Mutating a nanobody against an ArsR-type helix-turn-helix protein

The surface covered by this nanobody spans an exposed strand, a loop and an acidic stretch of helix on its target, an HTH arsR-type domain-containing protein from Gammaproteobacteria. All structures and binding effects described here are computed rather than measured.

Target sequence: MDSIESAKVLKELGHPERLRVFQELSDVGLEGITVGELRDRLKLNGSTLSNYLSNLVAVNLVVQVREGKSIRCTANYDTFDAAFDYIRRNCGKCPATY

Starting nanobody: QVQLVESGGGSAQPGGSLRLSCAVSGSIDNIIYLGWFRQAPGKQRELVARIYRGSGRPNYADSVKGRFTISRDNGWNTVYLQSNSLKPEDSAVYYCNVIKYIPADGLGEKYWGQGTQVTVSS

Residues are numbered sequentially along each chain, not by an antibody scheme. At the start, the binder's CDR3 lies along the target strand from Q64 to E67, and CDR1 rests on target V63. CDR2 faces target D78, D81 and D85 and, with the framework, covers the target loop at L30 and E31. Each trial mutates the reference, meaning the best binder so far, which is initially the starting nanobody.

1. L107M replaces a CDR3 leucine that lies against target Q64, R66 and I71. The predicted call is no real difference, and the reference stands. Methionine keeps those neighbors and also reaches target V65, which suggests that one flexible hydrophobic chain can stand in for the other in this setting.

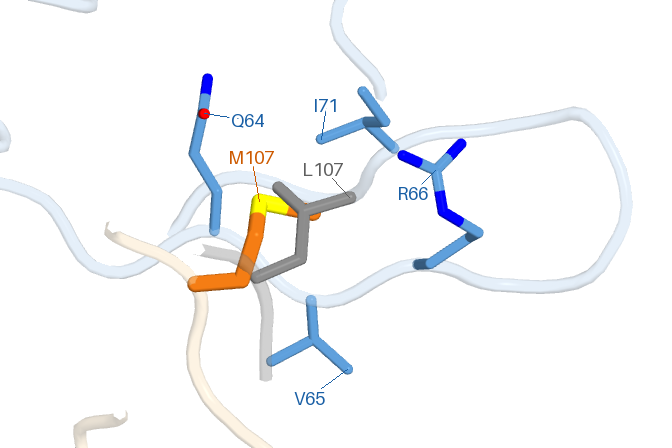
L107M, with the old side chain in gray, the new one in orange, and target Q64, V65, R66 and I71 in blue. Dashes in these pictures mark polar contacts in a single prediction; a bond that most other predictions lack is treated as absent in the text.

2. G54R/N59D changes two CDR2 residues: G54, which has no stable contact with the target, and N59, which rests on target L30. With the pair introduced, predicted affinity rises sharply, and the variant becomes the reference. R54 forms a salt bridge with target D78 and a hydrogen bond to its backbone, while D59 stays on L30. A positive side chain plausibly suits the acidic helix, but the trial cannot divide the credit between the mutations.

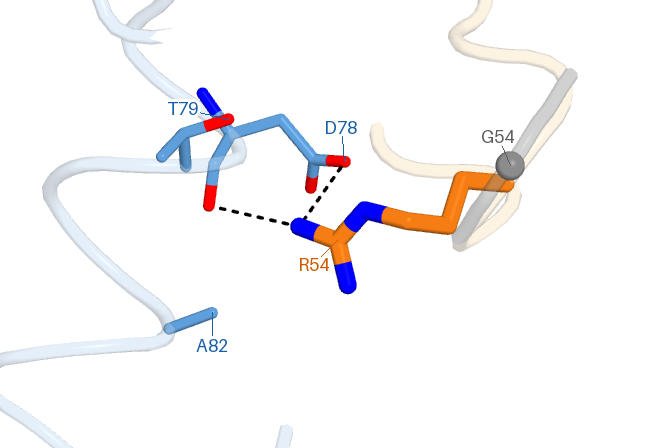
G54R beside target D78, T79 and A82.

3. K110R alters a CDR3 lysine that lies against target V65 and E67, pairs with the charge of E67 and sits near the like-charged target R72. The modelled complex forms about as readily, and lysine is retained. Arginine only grazes V65 and loses E67, while binder R54 switches from target D78 to E5. The salt bridge at position 110 thus seems dispensable, at least alongside this rearrangement.

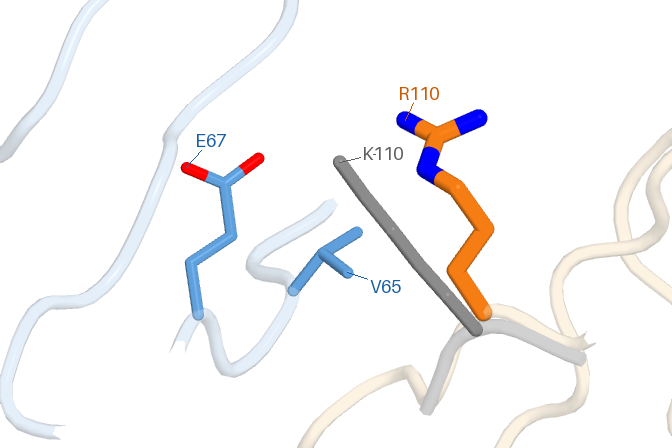
K110R with target V65 and E67.

4. Y33D replaces a CDR1 tyrosine that, in the reference, merely brushes target T74. The variant shows a large loss in computed affinity and is discarded. Aspartate finds no lasting partner. Binder R50 and K110 lose their packing against target L30 and E67, respectively, and R54 gives up its hydrogen bond to the D78 backbone while gaining a salt bridge to E5. Such scattered changes suggest that removing the ring, or adding a charge here, unsettles the binding face.

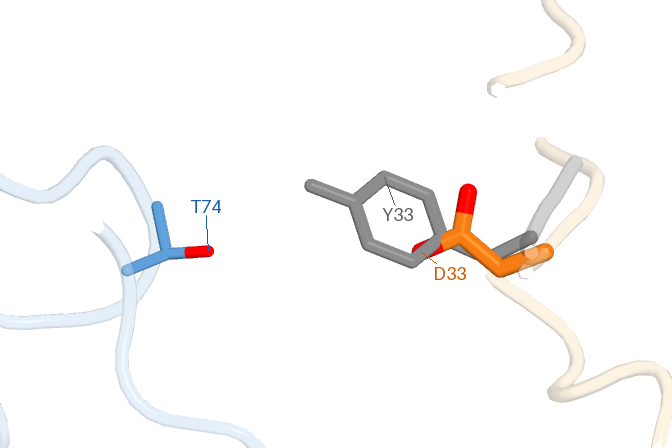
Y33D near target T74.

5. I28T/S55Q changes I28 in CDR1, which makes no regular target contact, and S55 in CDR2, which hydrogen-bonds to target D78. Predicted binding is improved, and both mutations enter the reference. T28 stays off the target, whereas Q55 lies against D78 and A82. The backbones of binder residues 55, 56 and 57 now all hydrogen-bond to D78, and R54 moves from D78 to target E5. Backbone NH groups are good partners for a carboxylate, so this cradle is a likely source of the gain, although neither mutation is tested alone.

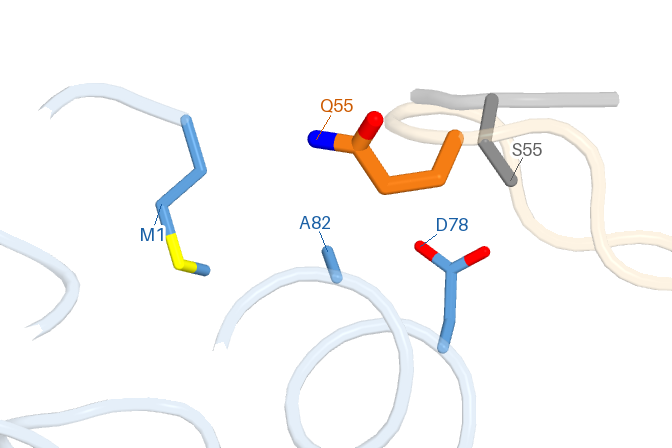
S55Q among target M1, D78 and A82.

6. Q55I replaces that glutamine, with its packing against target D78 and A82 and its backbone bond to D78. In the computation, it appears to compromise binding severely, so Q55 stays. The variant cannot be placed reliably on the target. Unlike serine and glutamine, isoleucine is nonpolar and branches close to the backbone, and either feature may be awkward in a loop that holds an aspartate.

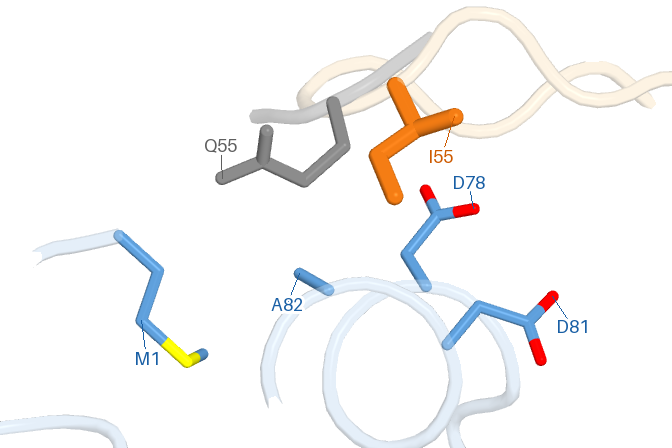
Q55I with target M1, D78, D81 and A82.

7. R54F/L107F puts aromatic rings in place of R54, which pairs with target E5, and L107, which rests on target R66 and I71. The predicted call is much worse, and the pair is dropped. F107 touches Q64, R66 and I71, F54 meets D78 through packing and a backbone bond, and binder Y52 gains contacts with target A75 and Y77. However, binder G56 and R57 release D78. The new contacts apparently do not make up for the lost salt bridge and cradle, though either mutation could be responsible.

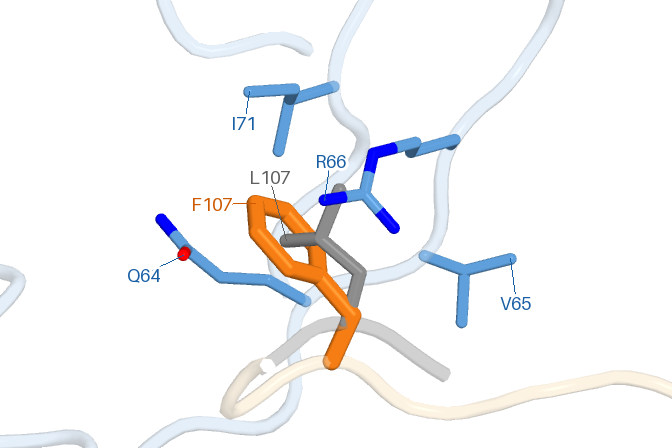
L107F beside target Q64, V65, R66 and I71.

8. D59M/G108W changes D59, which lies on target L30, and G108 in CDR3, whose backbone hydrogen-bonds to those of target Q64 and R66. With these mutations introduced, predicted affinity falls steeply, and the reference is unchanged. No dependable arrangement of the complex emerges. Tryptophan may crowd the close pairing of the backbones, but the loss of charge at position 59 could also contribute.

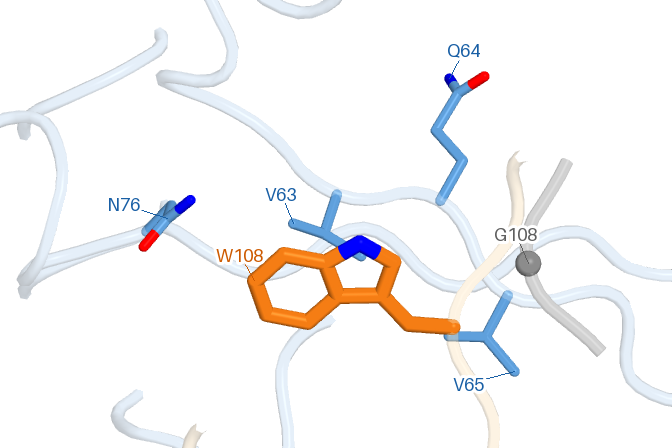
G108W with target V63, Q64, V65 and N76.

9. I32M/G108I alters the same strand-pairing glycine together with I32, a CDR1 residue resting on target V63. The complex is predicted to form far less readily, and neither mutation is kept. The binder's position is again uncertain. Two variants with a bulky residue at 108 now share this result, which points to a need for glycine without isolating it.

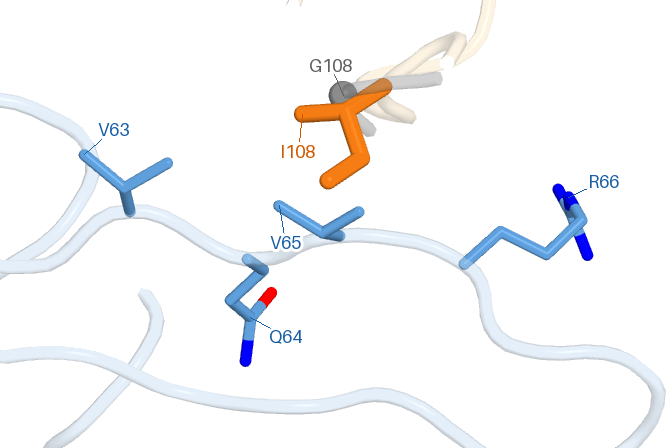
G108I, laid onto the earlier design's pose, with target V63, Q64, V65 and R66.

10. R54S/D105Q neutralizes both ends of the binding face, where R54 forms a salt bridge with target E5 and D105 in CDR3 forms one with target R66. The variant shows a large loss in predicted affinity and is set aside. S54 hydrogen-bonds to target D78, Q105 has no settled partner, and binder G56 and R57 lose their backbone bonds to D78. As in trial 7, replacing R54 coincides with an opened cradle, so the arginine may help to position this loop.

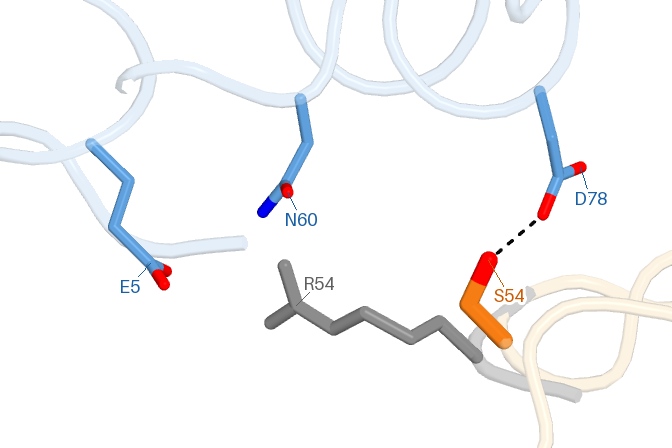
R54S near target E5, N60 and D78.

11. G56F/E109G replaces G56, whose backbone bonds to target D78, and E109 in CDR3, which lies against target R66 and pairs with its charge. Modelled binding is badly impaired, and the reference stands. There is no trustworthy structure from which to read new contacts. Phenylalanine may deny CDR2 a bend that glycine allows, while glycine at 109 removes a carboxylate and may loosen CDR3.

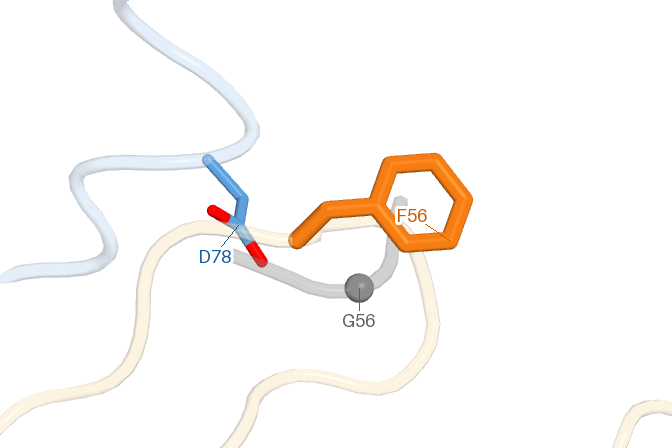
G56F beside target D78.

12. D59E lengthens the acidic CDR2 side chain on target L30 by one methylene group. In the computation, it appears to boost binding, and E59 joins the reference. Glutamate still lies on L30 and gains no new partner, so the contacts do not explain the improvement. One possibility is that the longer chain fits the leucine better while holding its charge farther from that nonpolar surface.

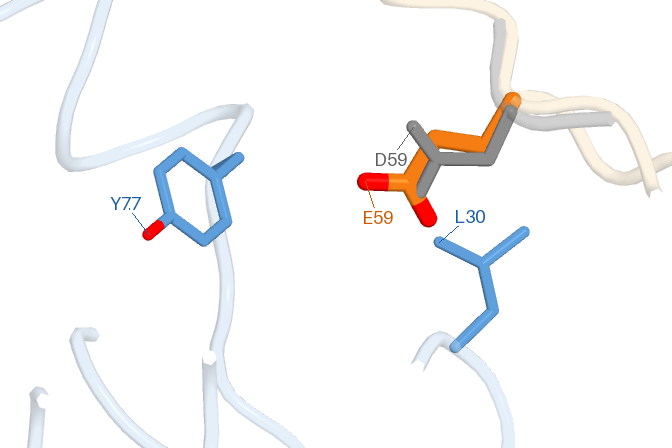
D59E with target L30 and Y77.

13. D105I puts a hydrophobic residue in place of the CDR3 aspartate paired with target R66. The predicted call is essentially no difference, so D105 remains. Isoleucine packs against R66 instead of forming a salt bridge. Arginine has a hydrocarbon stem as well as a charged tip, and nonpolar contact may offset the lost attraction.

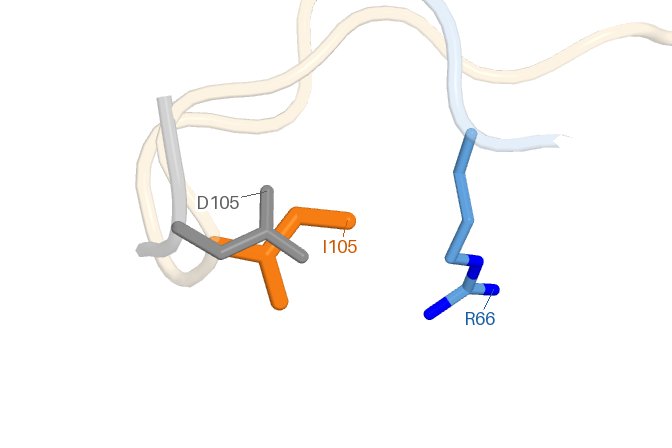
D105I next to target R66.

14. E59N returns the position over target L30 to its original asparagine. With this mutation introduced, computed affinity falls sharply, and E59 is retained. N59 still touches L30, and binder Y33 and Y52 gain contacts with target V63 and N76, respectively, but Q55 and G56 lose their backbone bonds to D78. Since E59 has no salt bridge to the target, its benefit may be indirect, perhaps through the shape of CDR2.

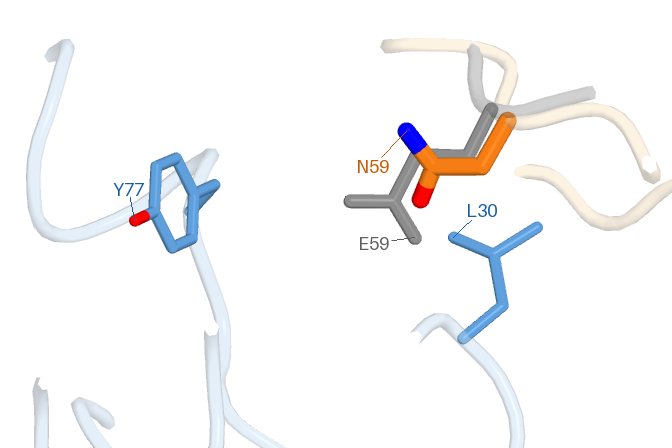
E59N with target L30 and Y77.

15. L107M is now applied to the current reference, in which the leucine touches target Q64, R66 and I71. The modelled complex forms far less readily, and leucine stays. As in trial 1, methionine adds V65. This time, however, binder G56 and R57 let go of target D78, although R54 gains a backbone bond to it and Q55 bonds to target D85. The same mutation can thus be neutral in one background and costly in another, possibly because the cradle acquired in between is sensitive to how CDR3 sits.

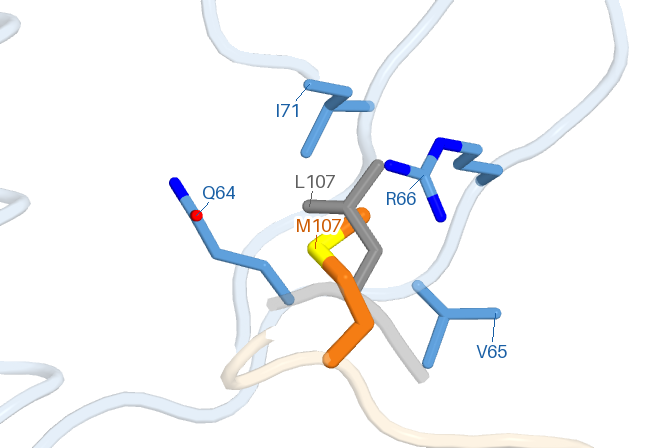
L107M among target Q64, V65, R66 and I71.

16. Y33M/E59D changes the tyrosine that lightly touches target V63, V65 and T74 and shortens the glutamate on target L30. The variant shows a loss in predicted affinity and is not adopted. M33 lies against V63, and D59 remains on L30. Undoing the gain of trial 12 could account for the decline, so the effect of methionine itself is unresolved.

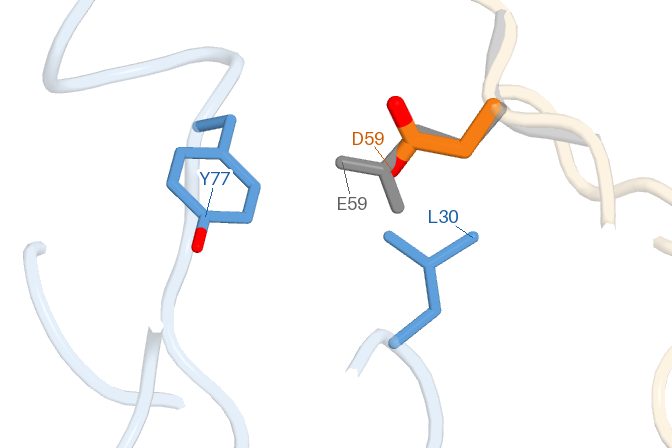
E59D beside target L30 and Y77.

17. A104D/D105I moves a negative charge one place along CDR3, from D105, the partner of target R66, to position 104, which has no consistent target contact. Predicted binding is preserved, and the reference stays the same. D104 finds no partner, and I105 only skims R66. Together with trial 13, this suggests that the salt bridge from 105 contributes little, perhaps because binder E109 also pairs with R66.

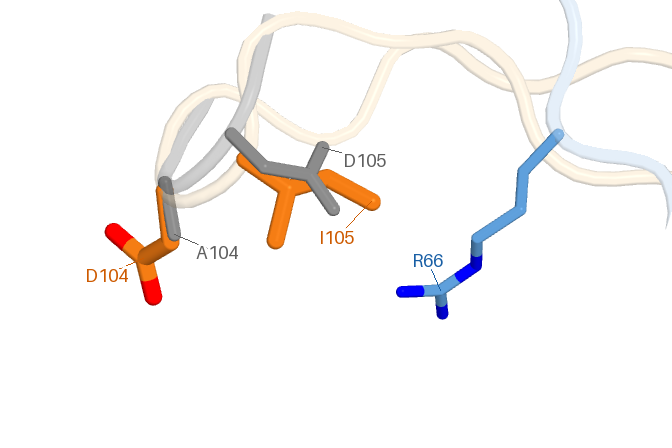
A104D/D105I near target R66.

18. G56A/R57K makes conservative changes to two residues whose backbones bond to target D78; R57 also lies against target Y77 and D78 and forms a salt bridge with D81. In the computation, the pair appears to compromise binding heavily and is rejected. No reliable placement is found. An added methyl group may strain the turn at 56, or lysine may be a poor substitute for arginine's flat guanidinium group. Keeping the charge is evidently not enough.

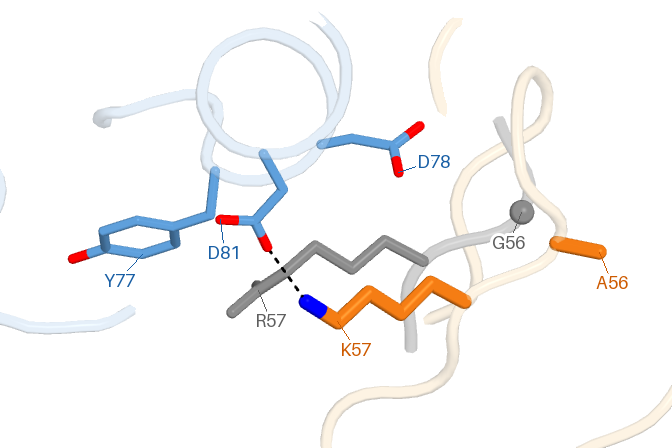
G56A/R57K with target Y77, D78 and D81.

19. P58A replaces a CDR2 proline that has no sustained contact with the target. The predicted call is no appreciable difference, and proline is kept. Alanine likewise stays clear of the target, and the loop apparently does not depend on the rigidity of the proline ring.

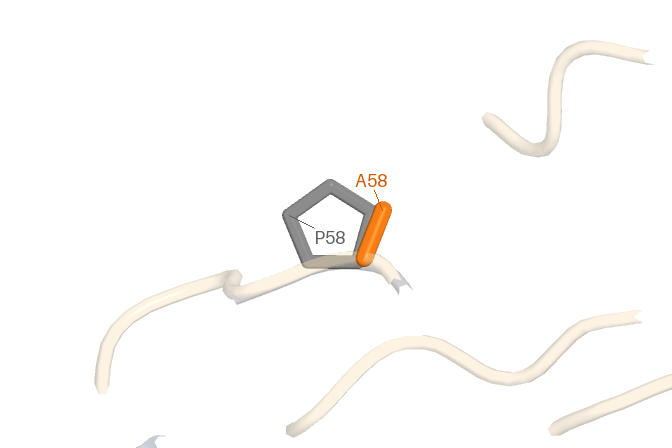
P58A, with no target residue close enough to be drawn.

The best design overall is the reference established in trial 12. It carries I28T/G54R/S55Q/N59E relative to the starting nanobody and is predicted to bind far better, with a confidently modelled interface.

Final nanobody: QVQLVESGGGSAQPGGSLRLSCAVSGSTDNIIYLGWFRQAPGKQRELVARIYRRQGRPEYADSVKGRFTISRDNGWNTVYLQSNSLKPEDSAVYYCNVIKYIPADGLGEKYWGQGTQVTVSS

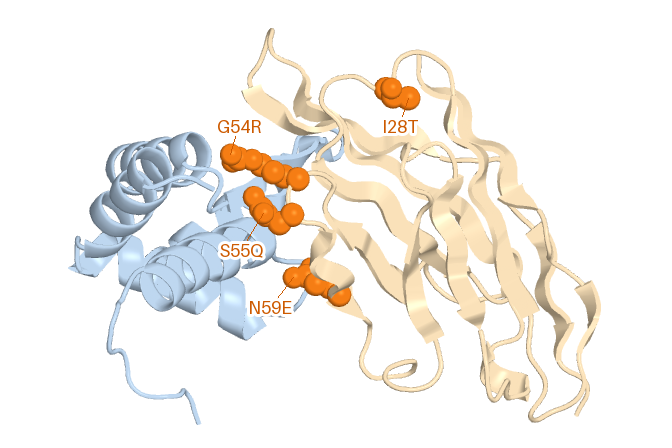
The whole final complex, with the target in pale blue, the binder in pale orange and the side chains that differ from the start as orange spheres.

Above all, the predictions favor a CDR2 that cradles target D78 with the backbone of Q55, G56 and R57. Arginines at binder positions 54 and 57 flank this cradle and pair with target E5 and D81, while binder Y52 lies against target N76 and D78. At position 59, over target L30, glutamate is preferred to aspartate and strongly preferred to asparagine. Binder L47 and R50 cover the same target loop, although alternatives to them are untested.

Along the target strand, the favored design pairs backbones through G108 and sets hydrophobic I32, I99 and L107 against target V63, V65 and the Q64, R66 and I71 patch, respectively. Binder E109 and K110 complement the charges of target R66 and E67. Binder positions 58, 104 and 105 tolerate the changes tried, as does 110 with arginine.

The predictions argue against aspartate at 33, isoleucine at 55 and, once the cradle is present, methionine at 107. They also discourage enlarging G56 or G108 and replacing R54 or R57, though that evidence comes only from paired mutations. A new contact is not expected to help if it costs the binder its backbone hold on target D78.